The target is a DNA-directed DNA polymerase from Trichomonas vaginalis.

Target sequence: MLSDNMKQKSKKKLIADFDTVSLYPSAIARLYTLEGIPKVLKDEMLSTEYLMRHLFDDDQKEPIGEKFMSGFFVLIKITEIGIPRHFHLIVCDPELNPELNVPRSSNTCCLMYVDHITLQDLIKYQGVKCEVLQGYYYDGNRDMRIRDEVKKLFELKLKV

Starting binder: MLRFTQPAVDSDGRIFDVDVTLREDPERRRATLIIETPEEYEIPGAALIAQVLPRARQELAEQ

Backbone model:
Amino acid sequence: MLSDNMKQKSKKKLIADFDTVSLYPSAIARLYTLEGIPKVLKDEMLSTEYLMRHLFDDDQKEPIGEKFMSGFFVLIKITEIGIPRHFHLIVCDPELNPELNVPRSSNTCCLMYVDHITLQDLIKYQGVKCEVLQGYYYDGNRDMRIRDEVKKLFELKLKV
Amino acid sequence: MLRFTQPAVDSDGRIFDVDVTLREDPERRRATLIIETPEEYEIPGAALIAQVLPRARQELAEQ
């Protein structure tokens, strides 16, 4: 259940920028379309351990009901940033962090909404530790065919 | 410029469709998301962005 201070209105038109640097080197392996209606994460699912195991560990993941998790988005509270980086994956949204007086792209422990790709990148590239406070998951289809076709074309071009 | 529509969820669990426009700026290695909804919903903007990012990344990579 979301807290009242997390229930803030969005505008009818929202404009945001994001960094595309990580799309090319690792995007092919992680590309897929999330389908279906998101479902609420229950309390036992609210940890990085659970989410990483159920989405990214093919050997240990179990279905949730009849379907496997295909993606998620969650509110996290970053409690540690272990690896300094020149680029900033952490986005300190002032709407979520009204008590912080820092730039949006600062390397600061804060509240942040993230999808599964961003959470994996925060852990992998910045050594982030965090609490998972609430969120949603998907259990619909993944369509990997476009990634596979792009990989084939890229590999063929390299042999030339 | 890319466009797509997808479902999203607000803080109360209501499902609604959002229209997404993507503009890429390759020189700055940035992309701009423009997300439009039919009405204001009870959801922080950052949460809505997070729901859209997985498909946004795929759409950019397909170009």
């Amino acid at each position: 259940m979301l807290s009242d201070n997390m229930k803030q209105k969005s505008k009818k038109k929202l404009i945001a920028d994001f960094d595309t640097v990580s799309l090319y080197p690792s995007a092919i392996a992680r590309l897929y379309t999330l389908e279906g209606i998101p479902k609420v994460l229950k309390d036992e699912m609210l940890s990085t351990e659970y989410l990483m195991r159920h989405l990214f560990d093919d050997d240990q993941k179990e279905p949730i009901g009849e379907k496997f998790m295909s993606g998620f988005f969650v509110l996290i509270k970053i409690t540690e940033i272990g690896i300094p980086r020149h680029f900033h994956l952490i986005v300190c949204d002032p709407e979520l962090n009204p008590e912080l007086n820092v730039p949006r792209s600062s390397n600061t422990c804060c509240l942040m909404y993230v999808d599964h790709i961003t959470l994996q990148d925060l852990i992998k590239y910045q050594g982030v530790k965090c609490e998972v406070l609430q969120g949603y998951y998907y259990d619909g289809n993944r369509d990997m065919r476009i990634r596979d076709e792009v990989k084939k074309l890229f590999e063929l071009k390299l042999k030339v | 410029m890319l466009r797509f529509t997808q479902p999203a969820v607000d803080s109360d669990g209501r499902i609604f469709d959002v229209d997404v426009t993507l503009r890429e700026d390759p020189e700055r290695r940035r992309a701009t998301l423009i997300i439009e909804t039919p009405e204001e919903y009870e959801i922080p903007g950052a949460a809505l962005i997070a729901q859209v990012l997985p498909r946004a990344r795929q759409e950019l990579a397909e170009q």

Nothing here is measured in the lab: the structures are computed, and each effect is judged by how a prediction model rates the interface.

## Mutant 1

The starting binder receives Glu39Arg + Pro44Ser, and the predicted effect is negative. Both positions lie in a binder loop, where Glu39 grazes target Lys12 and Pro44 rests against target Met6 and Tyr113. The mutant cannot be placed reliably on the target, so any explanation is an inference. Arginine may repel the lysine, while serine gives up proline's rigidity and nonpolar ring. The starting design remains the current lead.

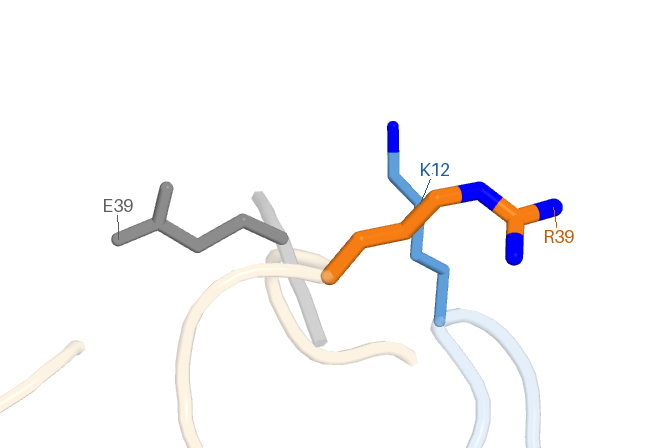
Glu39Arg is overlaid on the earlier pose near target Lys12, with the old side chain gray, the new one orange and the target blue. The close-ups each come from a single predicted structure, whose polar contacts are dashed; the text counts only contacts that most of the models share.

## Mutant 2

Ser11Thr + Gly45Ser + Ala50Gly is predicted to be advantageous. In the binder's helix, Ser45 settles against target Leu14, which glycine only brushed. Ala50 lay against target Tyr113 and Val114, whereas Gly50 sits loosely near target Leu34, Phe73 and Tyr138. Binder loop position 11 trades a faint contact with target Tyr136 for one with target Ile37.

The whole binder shifts, and its Arg29 gains a salt bridge to target Asp19 and a hydrogen bond to the backbone of target His88. Reshaping the helix face may allow this new seating, though no replacement can be credited alone. All three are carried forward.

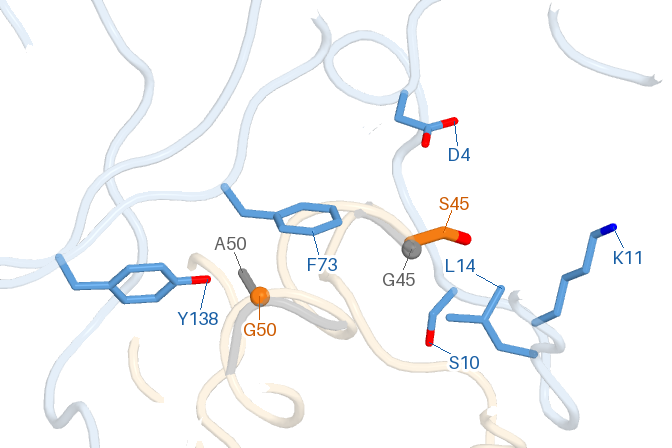
Ala50Gly and Gly45Ser are shown with target residues including Leu14, Phe73 and Tyr138, with the old binder overlaid on the new pose.

## Mutant 3

Arg30His + Pro38Asp + Tyr41Leu brings a large predicted loss, with no dependable model of the complex. Binder Arg30, in the third strand, forms a salt bridge with target Asp17, despite the like charge of target Arg104 nearby. Histidine, shorter and mostly neutral, probably cannot keep that bridge. Binder Pro38 and Tyr41 have little contact to lose, although removing proline could loosen the end of the strand.

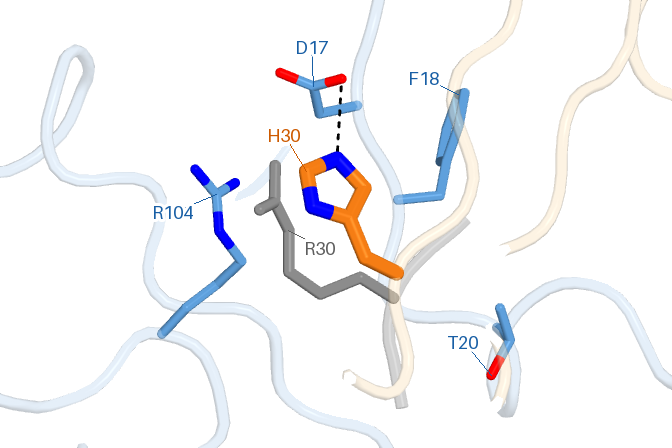
Arg30His is shown with target Asp17, Phe18, Thr20 and Arg104.

## Mutant 4

With Glu24Arg + Thr37Ala + Glu42Leu, predicted binding is sharply reduced and the binder's placement becomes uncertain. In the current lead, Glu24 hydrogen-bonds to target Tyr24, Thr37 pairs its backbone with that of target Lys12, and Glu42 has no lasting contact. Alanine can still make backbone hydrogen bonds, but it favors strands less than threonine does, so the pairing may fray. The charge reversal at binder position 24 could also contribute.

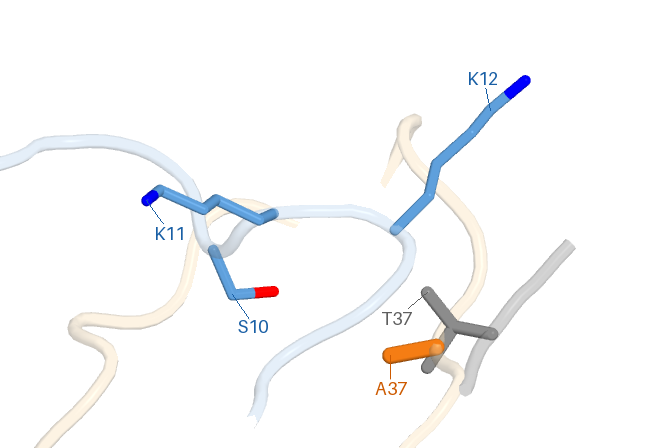
Thr37Ala is overlaid on the earlier pose beside target Ser10, Lys11 and Lys12.

## Mutant 5

Glu24Gln + Thr32Tyr is predicted to be very damaging. Both replacements alter a hydrogen-bonding side chain: binder Glu24 reaches target Tyr24, and binder Thr32 reaches target Asp17. Glutamine keeps roughly the shape of glutamate, but tyrosine carries its hydroxyl much farther out than threonine. That makes tyrosine the likelier cause, although there is no trustworthy pose in which to check.

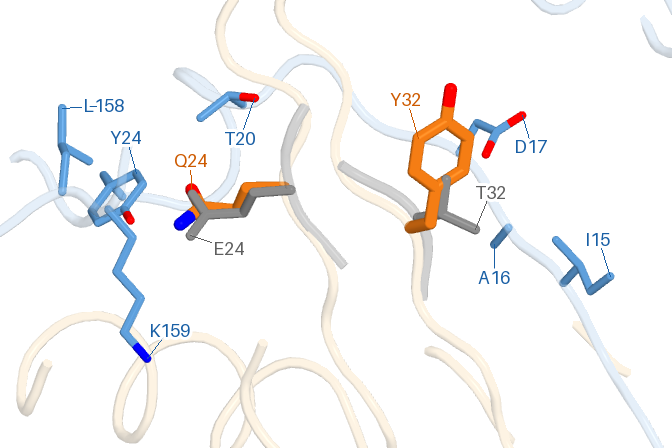
Thr32Tyr and Glu24Gln are overlaid on the earlier pose, with target residues including Ile15, Asp17 and Tyr24.

## Mutant 6

For Ser45Asp + Leu60Phe + Gln63Leu, the predicted effect is strongly negative, and no clear docking emerges. Binder Ser45 lies against target Leu14, a nonpolar neighbor likely to suit a charged aspartate poorly. Farther along the helix, Leu60 fits against target Leu23 and Tyr24, where a rigid ring may be too bulky. The binder's terminal Gln63 only skims target Tyr24 and Lys157.

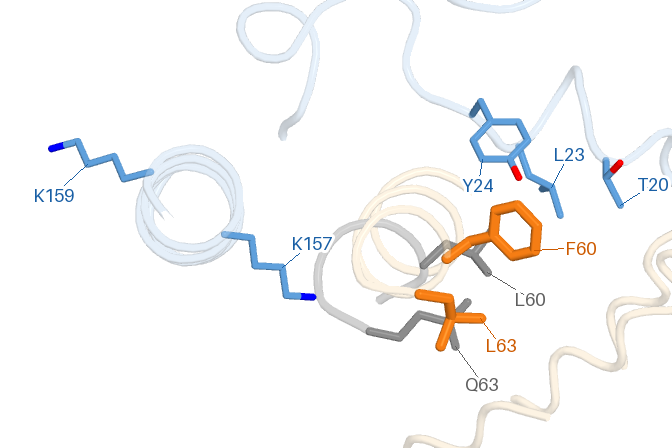
Leu60Phe and Gln63Leu appear with target residues including Leu23, Tyr24 and Lys157.

## Mutant 7

Ile35Val + Ile43Met + Gly50Ala leaves predicted binding essentially unchanged. Binder Val35 keeps its backbone pairing with target Leu14 but, one carbon smaller, loses the packing against it. Binder Met43 finds a new contact with target Tyr136, and the restored Ala50 returns to target Tyr113 and Val114. The pose shifts, and binder Arg29 loses its links to target Asp19 and His88. Gains and losses may cancel, and these replacements are not kept.

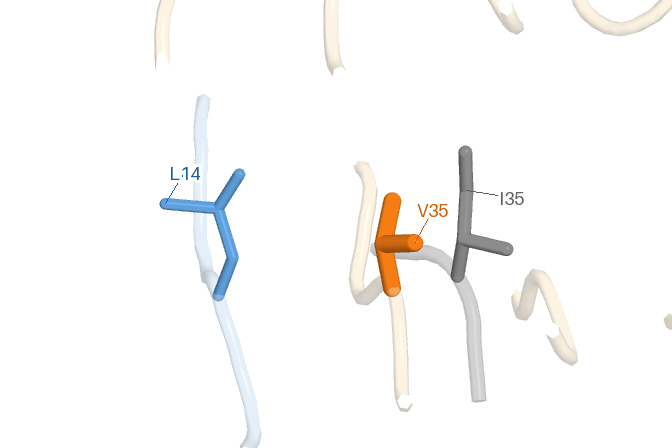
Ile35Val is shown beside target Leu14.

## Mutant 8

Val18Ala + Thr32Tyr gives a large predicted loss. Binder Val18, in the second strand, has no regular contact with the target, so shrinking it would presumably act through the binder's own fold. Tyrosine again displaces the threonine that hydrogen-bonds to target Asp17. The modelled complex is too uncertain to show which matters.

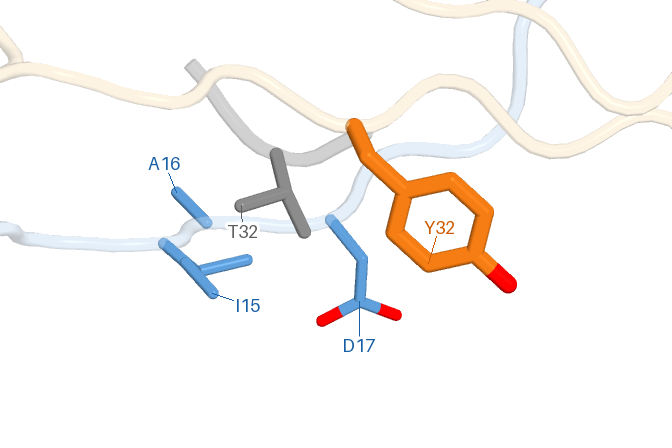
Thr32Tyr is drawn with target Ile15, Ala16 and Asp17.

## Mutant 9

With Val9Thr + Glu24Gln, predicted binding is improved. In the binder's first strand, Thr9 keeps valine's contact with target Ile37 and adds target Gly36. Threonine has a similar branched shape, and its hydroxyl may suit this target loop. Binder Gln24 loses the hydrogen bond to target Tyr24, suggesting that the bond is dispensable.

Elsewhere, binder Leu22 and Ala31 close onto target Phe18, while binder Arg29 gives up its salt bridge. Both replacements join the current lead. Glu24Gln also appears in mutant 5, which strengthens the suspicion of tyrosine there.

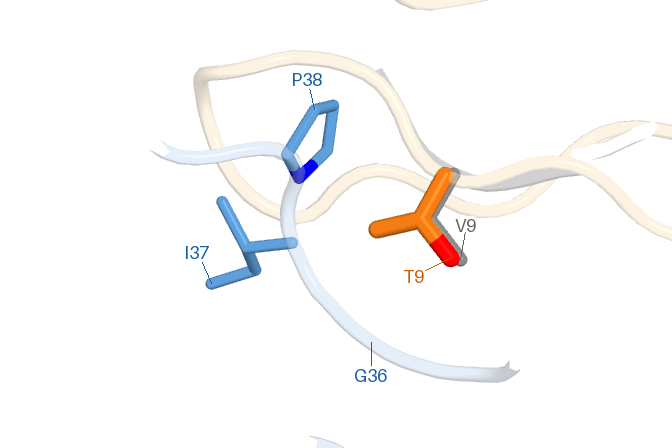
Val9Thr is shown with target Gly36, Ile37 and Pro38.

## Mutant 10

The predicted effect of Thr32Tyr + Ala56Val is negative. Binder Thr32 now only brushes target Ile15, Ala16 and Asp17, and the tyrosine replacing it leans on that aspartate. Helix position 56 loses a faint contact with target Phe18. Binder Leu22 and Ala31 also leave that ring, although Arg29 of the binder recovers its salt bridge. This mixture of gains and losses does not clearly explain the result.

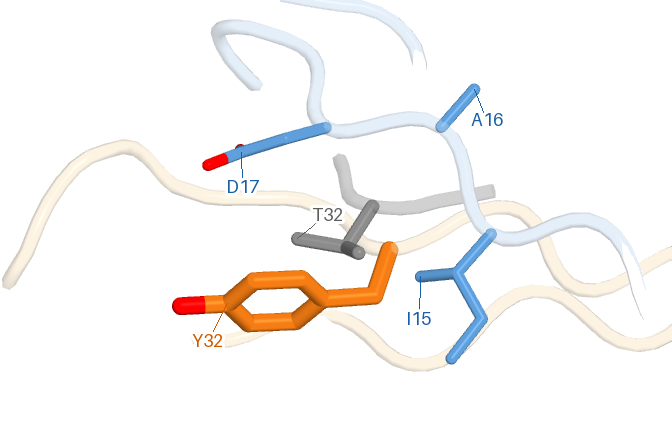
Thr32Tyr appears alongside target Ile15, Ala16 and Asp17.

## Mutant 11

Val18Ala + Thr32Tyr, now made on the lead carrying Thr9 and Gln24, is predicted to be tolerated, with no clear gain. Binder Tyr32 lies across target Ile15 and Asp17, and binder Ala18 stays out of the interface. The same contacts with target Phe18 disappear as in mutant 10, so their loss alone seems insufficient to explain that result.

The current lead stays, but compare mutant 8, where the identical pair causes a large predicted loss. A replacement's effect depends on the sequence around it.

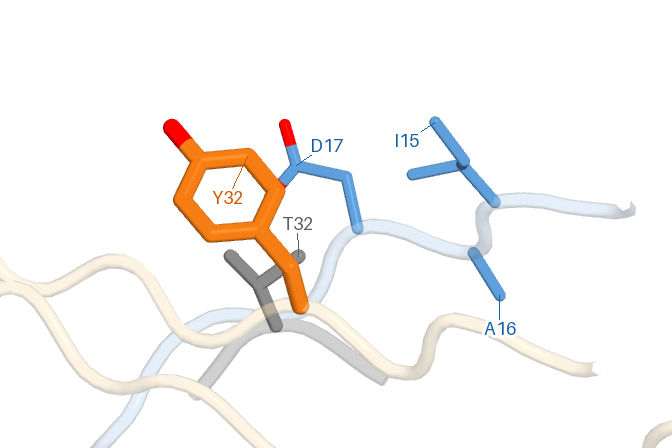
Target Ile15, Ala16 and Asp17 are drawn around the binder's Thr32Tyr.

## Mutant 12

Ala31Phe + Thr37Met + Gly50Ala is predicted to be severely damaging, leaving no convincing pose. Binder Ala31 pairs its backbone with target Phe18 and tucks against that residue, where a second ring may not fit well. Methionine removes the strand-favoring threonine opposite target Lys12. Since Gly50Ala is part of a tolerated combination in mutant 7, suspicion falls mainly on the two strand replacements.

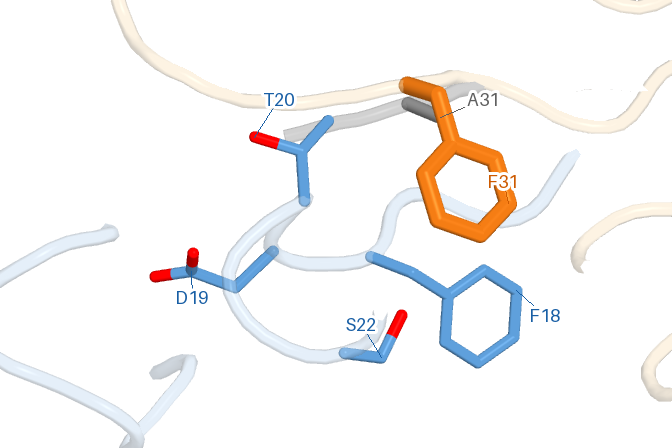
Ala31Phe is shown with target Phe18, Asp19, Thr20 and Ser22.

## Mutant 13

Predicted binding is greatly reduced by Ile15Val + Thr37Met + Gly50Ala, and the complex is again unresolved. Binder Ile15 has no persistent target contact, and binder Gly50 has only light ones. This loss occurs without Ala31Phe, pointing toward Thr37Met and a disturbed backbone pairing with target Lys12. However, Gly50Ala accompanies the methionine both times and cannot be excluded.

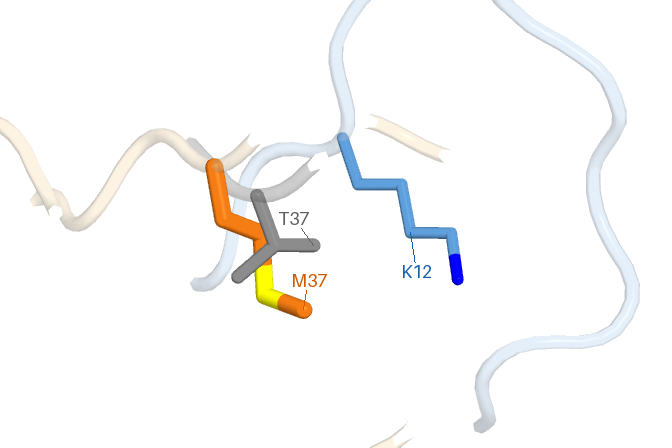
Thr37Met is shown next to target Lys12.

## Mutant 14

A large predicted loss follows Thr32Tyr + Thr37Trp + Ala47Trp. In the current lead, Ala47 nestles against target Pro38 and Tyr136, with its backbone hydrogen-bonded to target Tyr138. Such a close approach by the helix probably leaves little room for tryptophan. Two more aromatic side chains land on the binder's pairing strand, however, and with no reliable pose the blame cannot be divided.

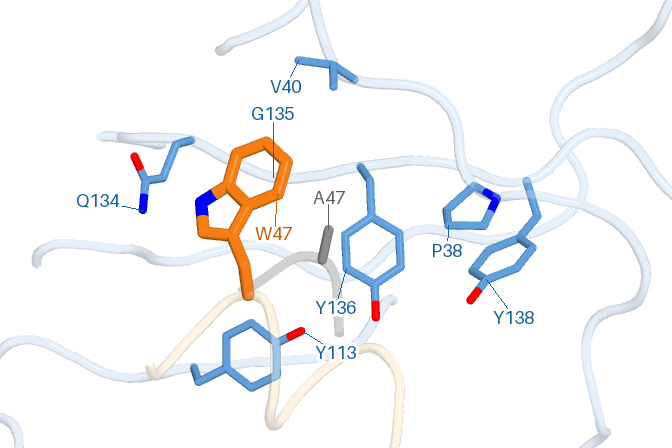
Ala47Trp appears among target residues including Pro38, Tyr113, Tyr136 and Tyr138.

## Mutant 15

Thr11Ala + Ala31Phe + Glu42Ala has a strongly negative predicted effect. Binder Phe31 keeps the backbone pairing and packing with target Phe18 and spreads onto target Asp19 and Thr20. Meanwhile, binder Leu22 leaves target Phe18, binder Leu33 leaves target Ala16, and the binder's own Asp19 loses a salt bridge to target Lys11.

The two loop positions, 11 and 42, have little or no contact before or after. The ring is therefore the likeliest cause, apparently gaining local contact at its neighbors' expense.

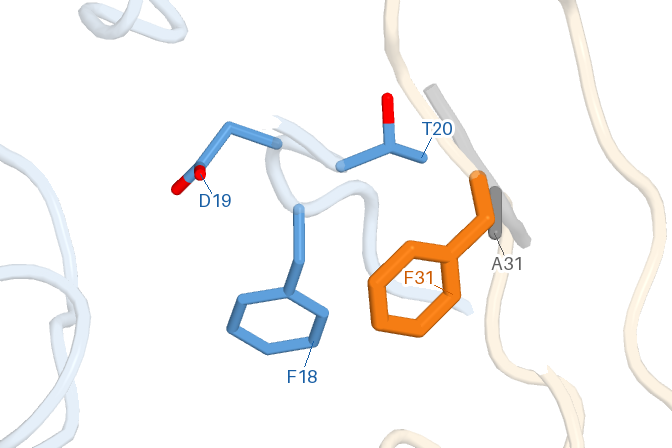
Ala31Phe is drawn beside target Phe18, Asp19 and Thr20.

## Mutant 16

Gln6Met + Thr32Ser + Ala56Val produces a predicted gain. Binder Ser32 hydrogen-bonds to target Asp17, which threonine only grazed in the preceding lead; the smaller side chain may orient its hydroxyl more freely. Binder Met6, like the glutamine before it, has no stable target contact, and Val56 lightly touches target Leu23.

Binder Thr9 also gains target Pro38, Leu22 moves from target Phe18 to target Leu23, and Gln24 bonds to target Tyr24. Serine offers an appealing explanation but is not tested alone. All three replacements enter the current lead.

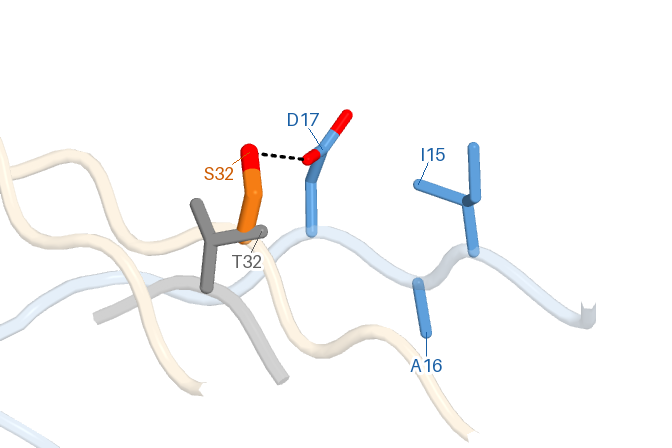
Thr32Ser is shown with target Ile15, Ala16 and Asp17.

## Mutant 17

Asp25Ser + Leu53Tyr is predicted to be highly damaging, and the binder finds no well-defined position. Its helix residue Leu53 sits against target Phe18 and Asp115, where a longer, hydroxyl-tipped ring could push the helix away. Binder Asp25 makes only glancing contact with target Thr20, though it might matter to the binder's fold.

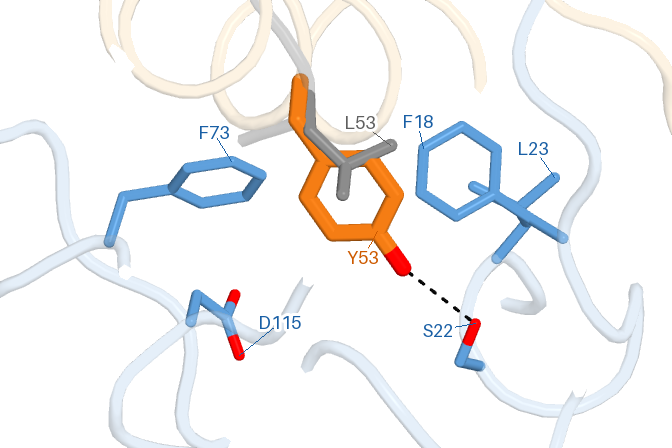
Leu53Tyr is shown with target Phe18, Ser22, Leu23, Phe73 and Asp115.

## Mutant 18

With Thr37Glu + Ala47Pro + Ile49Gln, predicted binding is much reduced. Binder Glu37 forms salt bridges with target Lys11 and Lys13, but its backbone now pairs with target Lys11 instead of Lys12. Binder Ile35 and Glu39 likewise pair with target Lys13 and Lys9, indicating that the strands have slipped by one residue. Attractive new charge pairs can thus accompany a poorer overall fit.

In the helix, Pro47 keeps alanine's contacts. Binder Gln49 still meets target Phe73 but exchanges target Leu14 for Ile15, and its polar amide may be costly among these nonpolar neighbors.

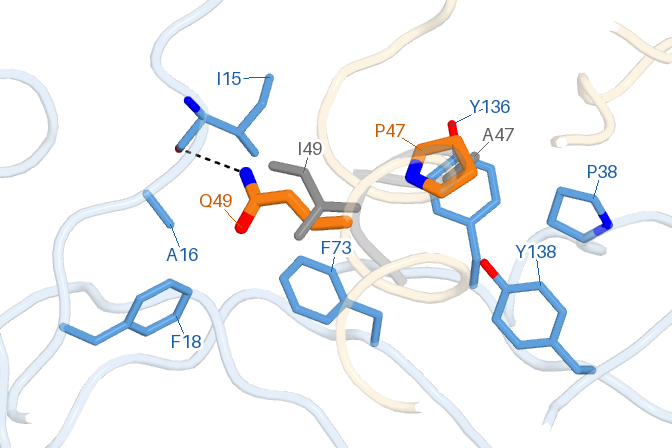
Ala47Pro and Ile49Gln appear with target residues including Ile15, Pro38, Phe73, Tyr136 and Tyr138.

## Mutant 19

For Pro38Leu + Gly50Asn, the predicted loss is large, and no credible arrangement is found. Binder Pro38 just reaches target Ser10, Lys11 and Lys12, and binder Gly50 just reaches target Leu34, Phe73 and Tyr138. Such light contacts explain little. Proline may hold the end of the strand in shape, and asparagine may crowd the helix face. Neither replacement is kept.

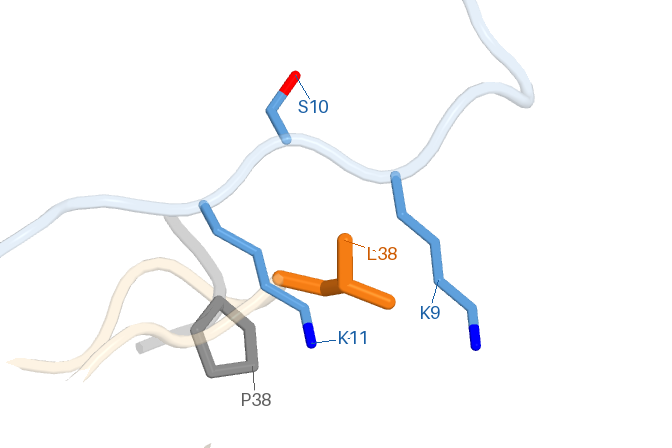
Pro38Leu is overlaid on the earlier pose near target Lys9, Ser10 and Lys11.

## What the target wants from a binder

The best design overall is mutant 16, a large predicted gain over the start, with a confidently modelled interface. It carries Gln6Met + Val9Thr + Ser11Thr + Glu24Gln + Thr32Ser + Gly45Ser + Ala50Gly + Ala56Val.

Final binder: MLRFTMPATDTDGRIFDVDVTLRQDPERRRASLIIETPEEYEIPSAALIGQVLPRVRQELAEQ

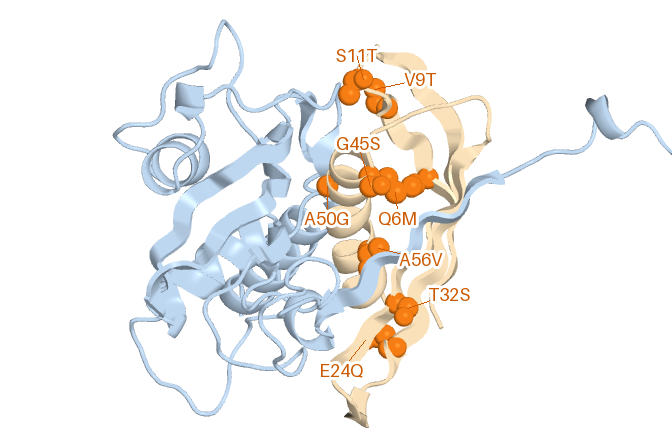
The whole final complex shows the target in pale blue and the binder in pale orange, with side chains that differ from the start as orange spheres.

The predictions favor a binder that lays an antiparallel strand along the target's. Binder Arg29, Ala31, Leu33, Ile35, Thr37 and Glu39 pair through their backbones with target Thr20, Phe18, Ala16, Leu14, Lys12 and Ser10, respectively. Complementary charges flank this pairing: binder Arg29 and Arg30 meet target Asp19 and Asp17, while binder Asp19 and Glu42 meet target Lys11 and Lys12. The favored binder strand keeps a small residue at 31, a short hydroxyl side chain at 32, threonine at 37 and proline at 38.

The helix supplies the second contact surface. Here the predictions favor small residues at binder positions 45, 47 and 50, and aliphatic ones at 49, 53 and 60, against target Leu14, Phe18 and Leu23, respectively. Binder Arg57 and Glu62 add salt bridges to target Asp115 and Arg145. Outside the helix, the favored binder has Thr9 against target Gly36 to Pro38 and a neutral Gln24 beside target Tyr24.

The predictions argue against aromatic bulk at binder positions 31, 47, 53 and 60, a charge at 45, a polar residue at 49, and replacing Arg30, Thr37 or Pro38. Tyrosine at binder position 32 is at best tolerated. These preferences are inferred from combined replacements, but together they favor keeping the strands in register and the helix closely seated over adding contact with larger side chains.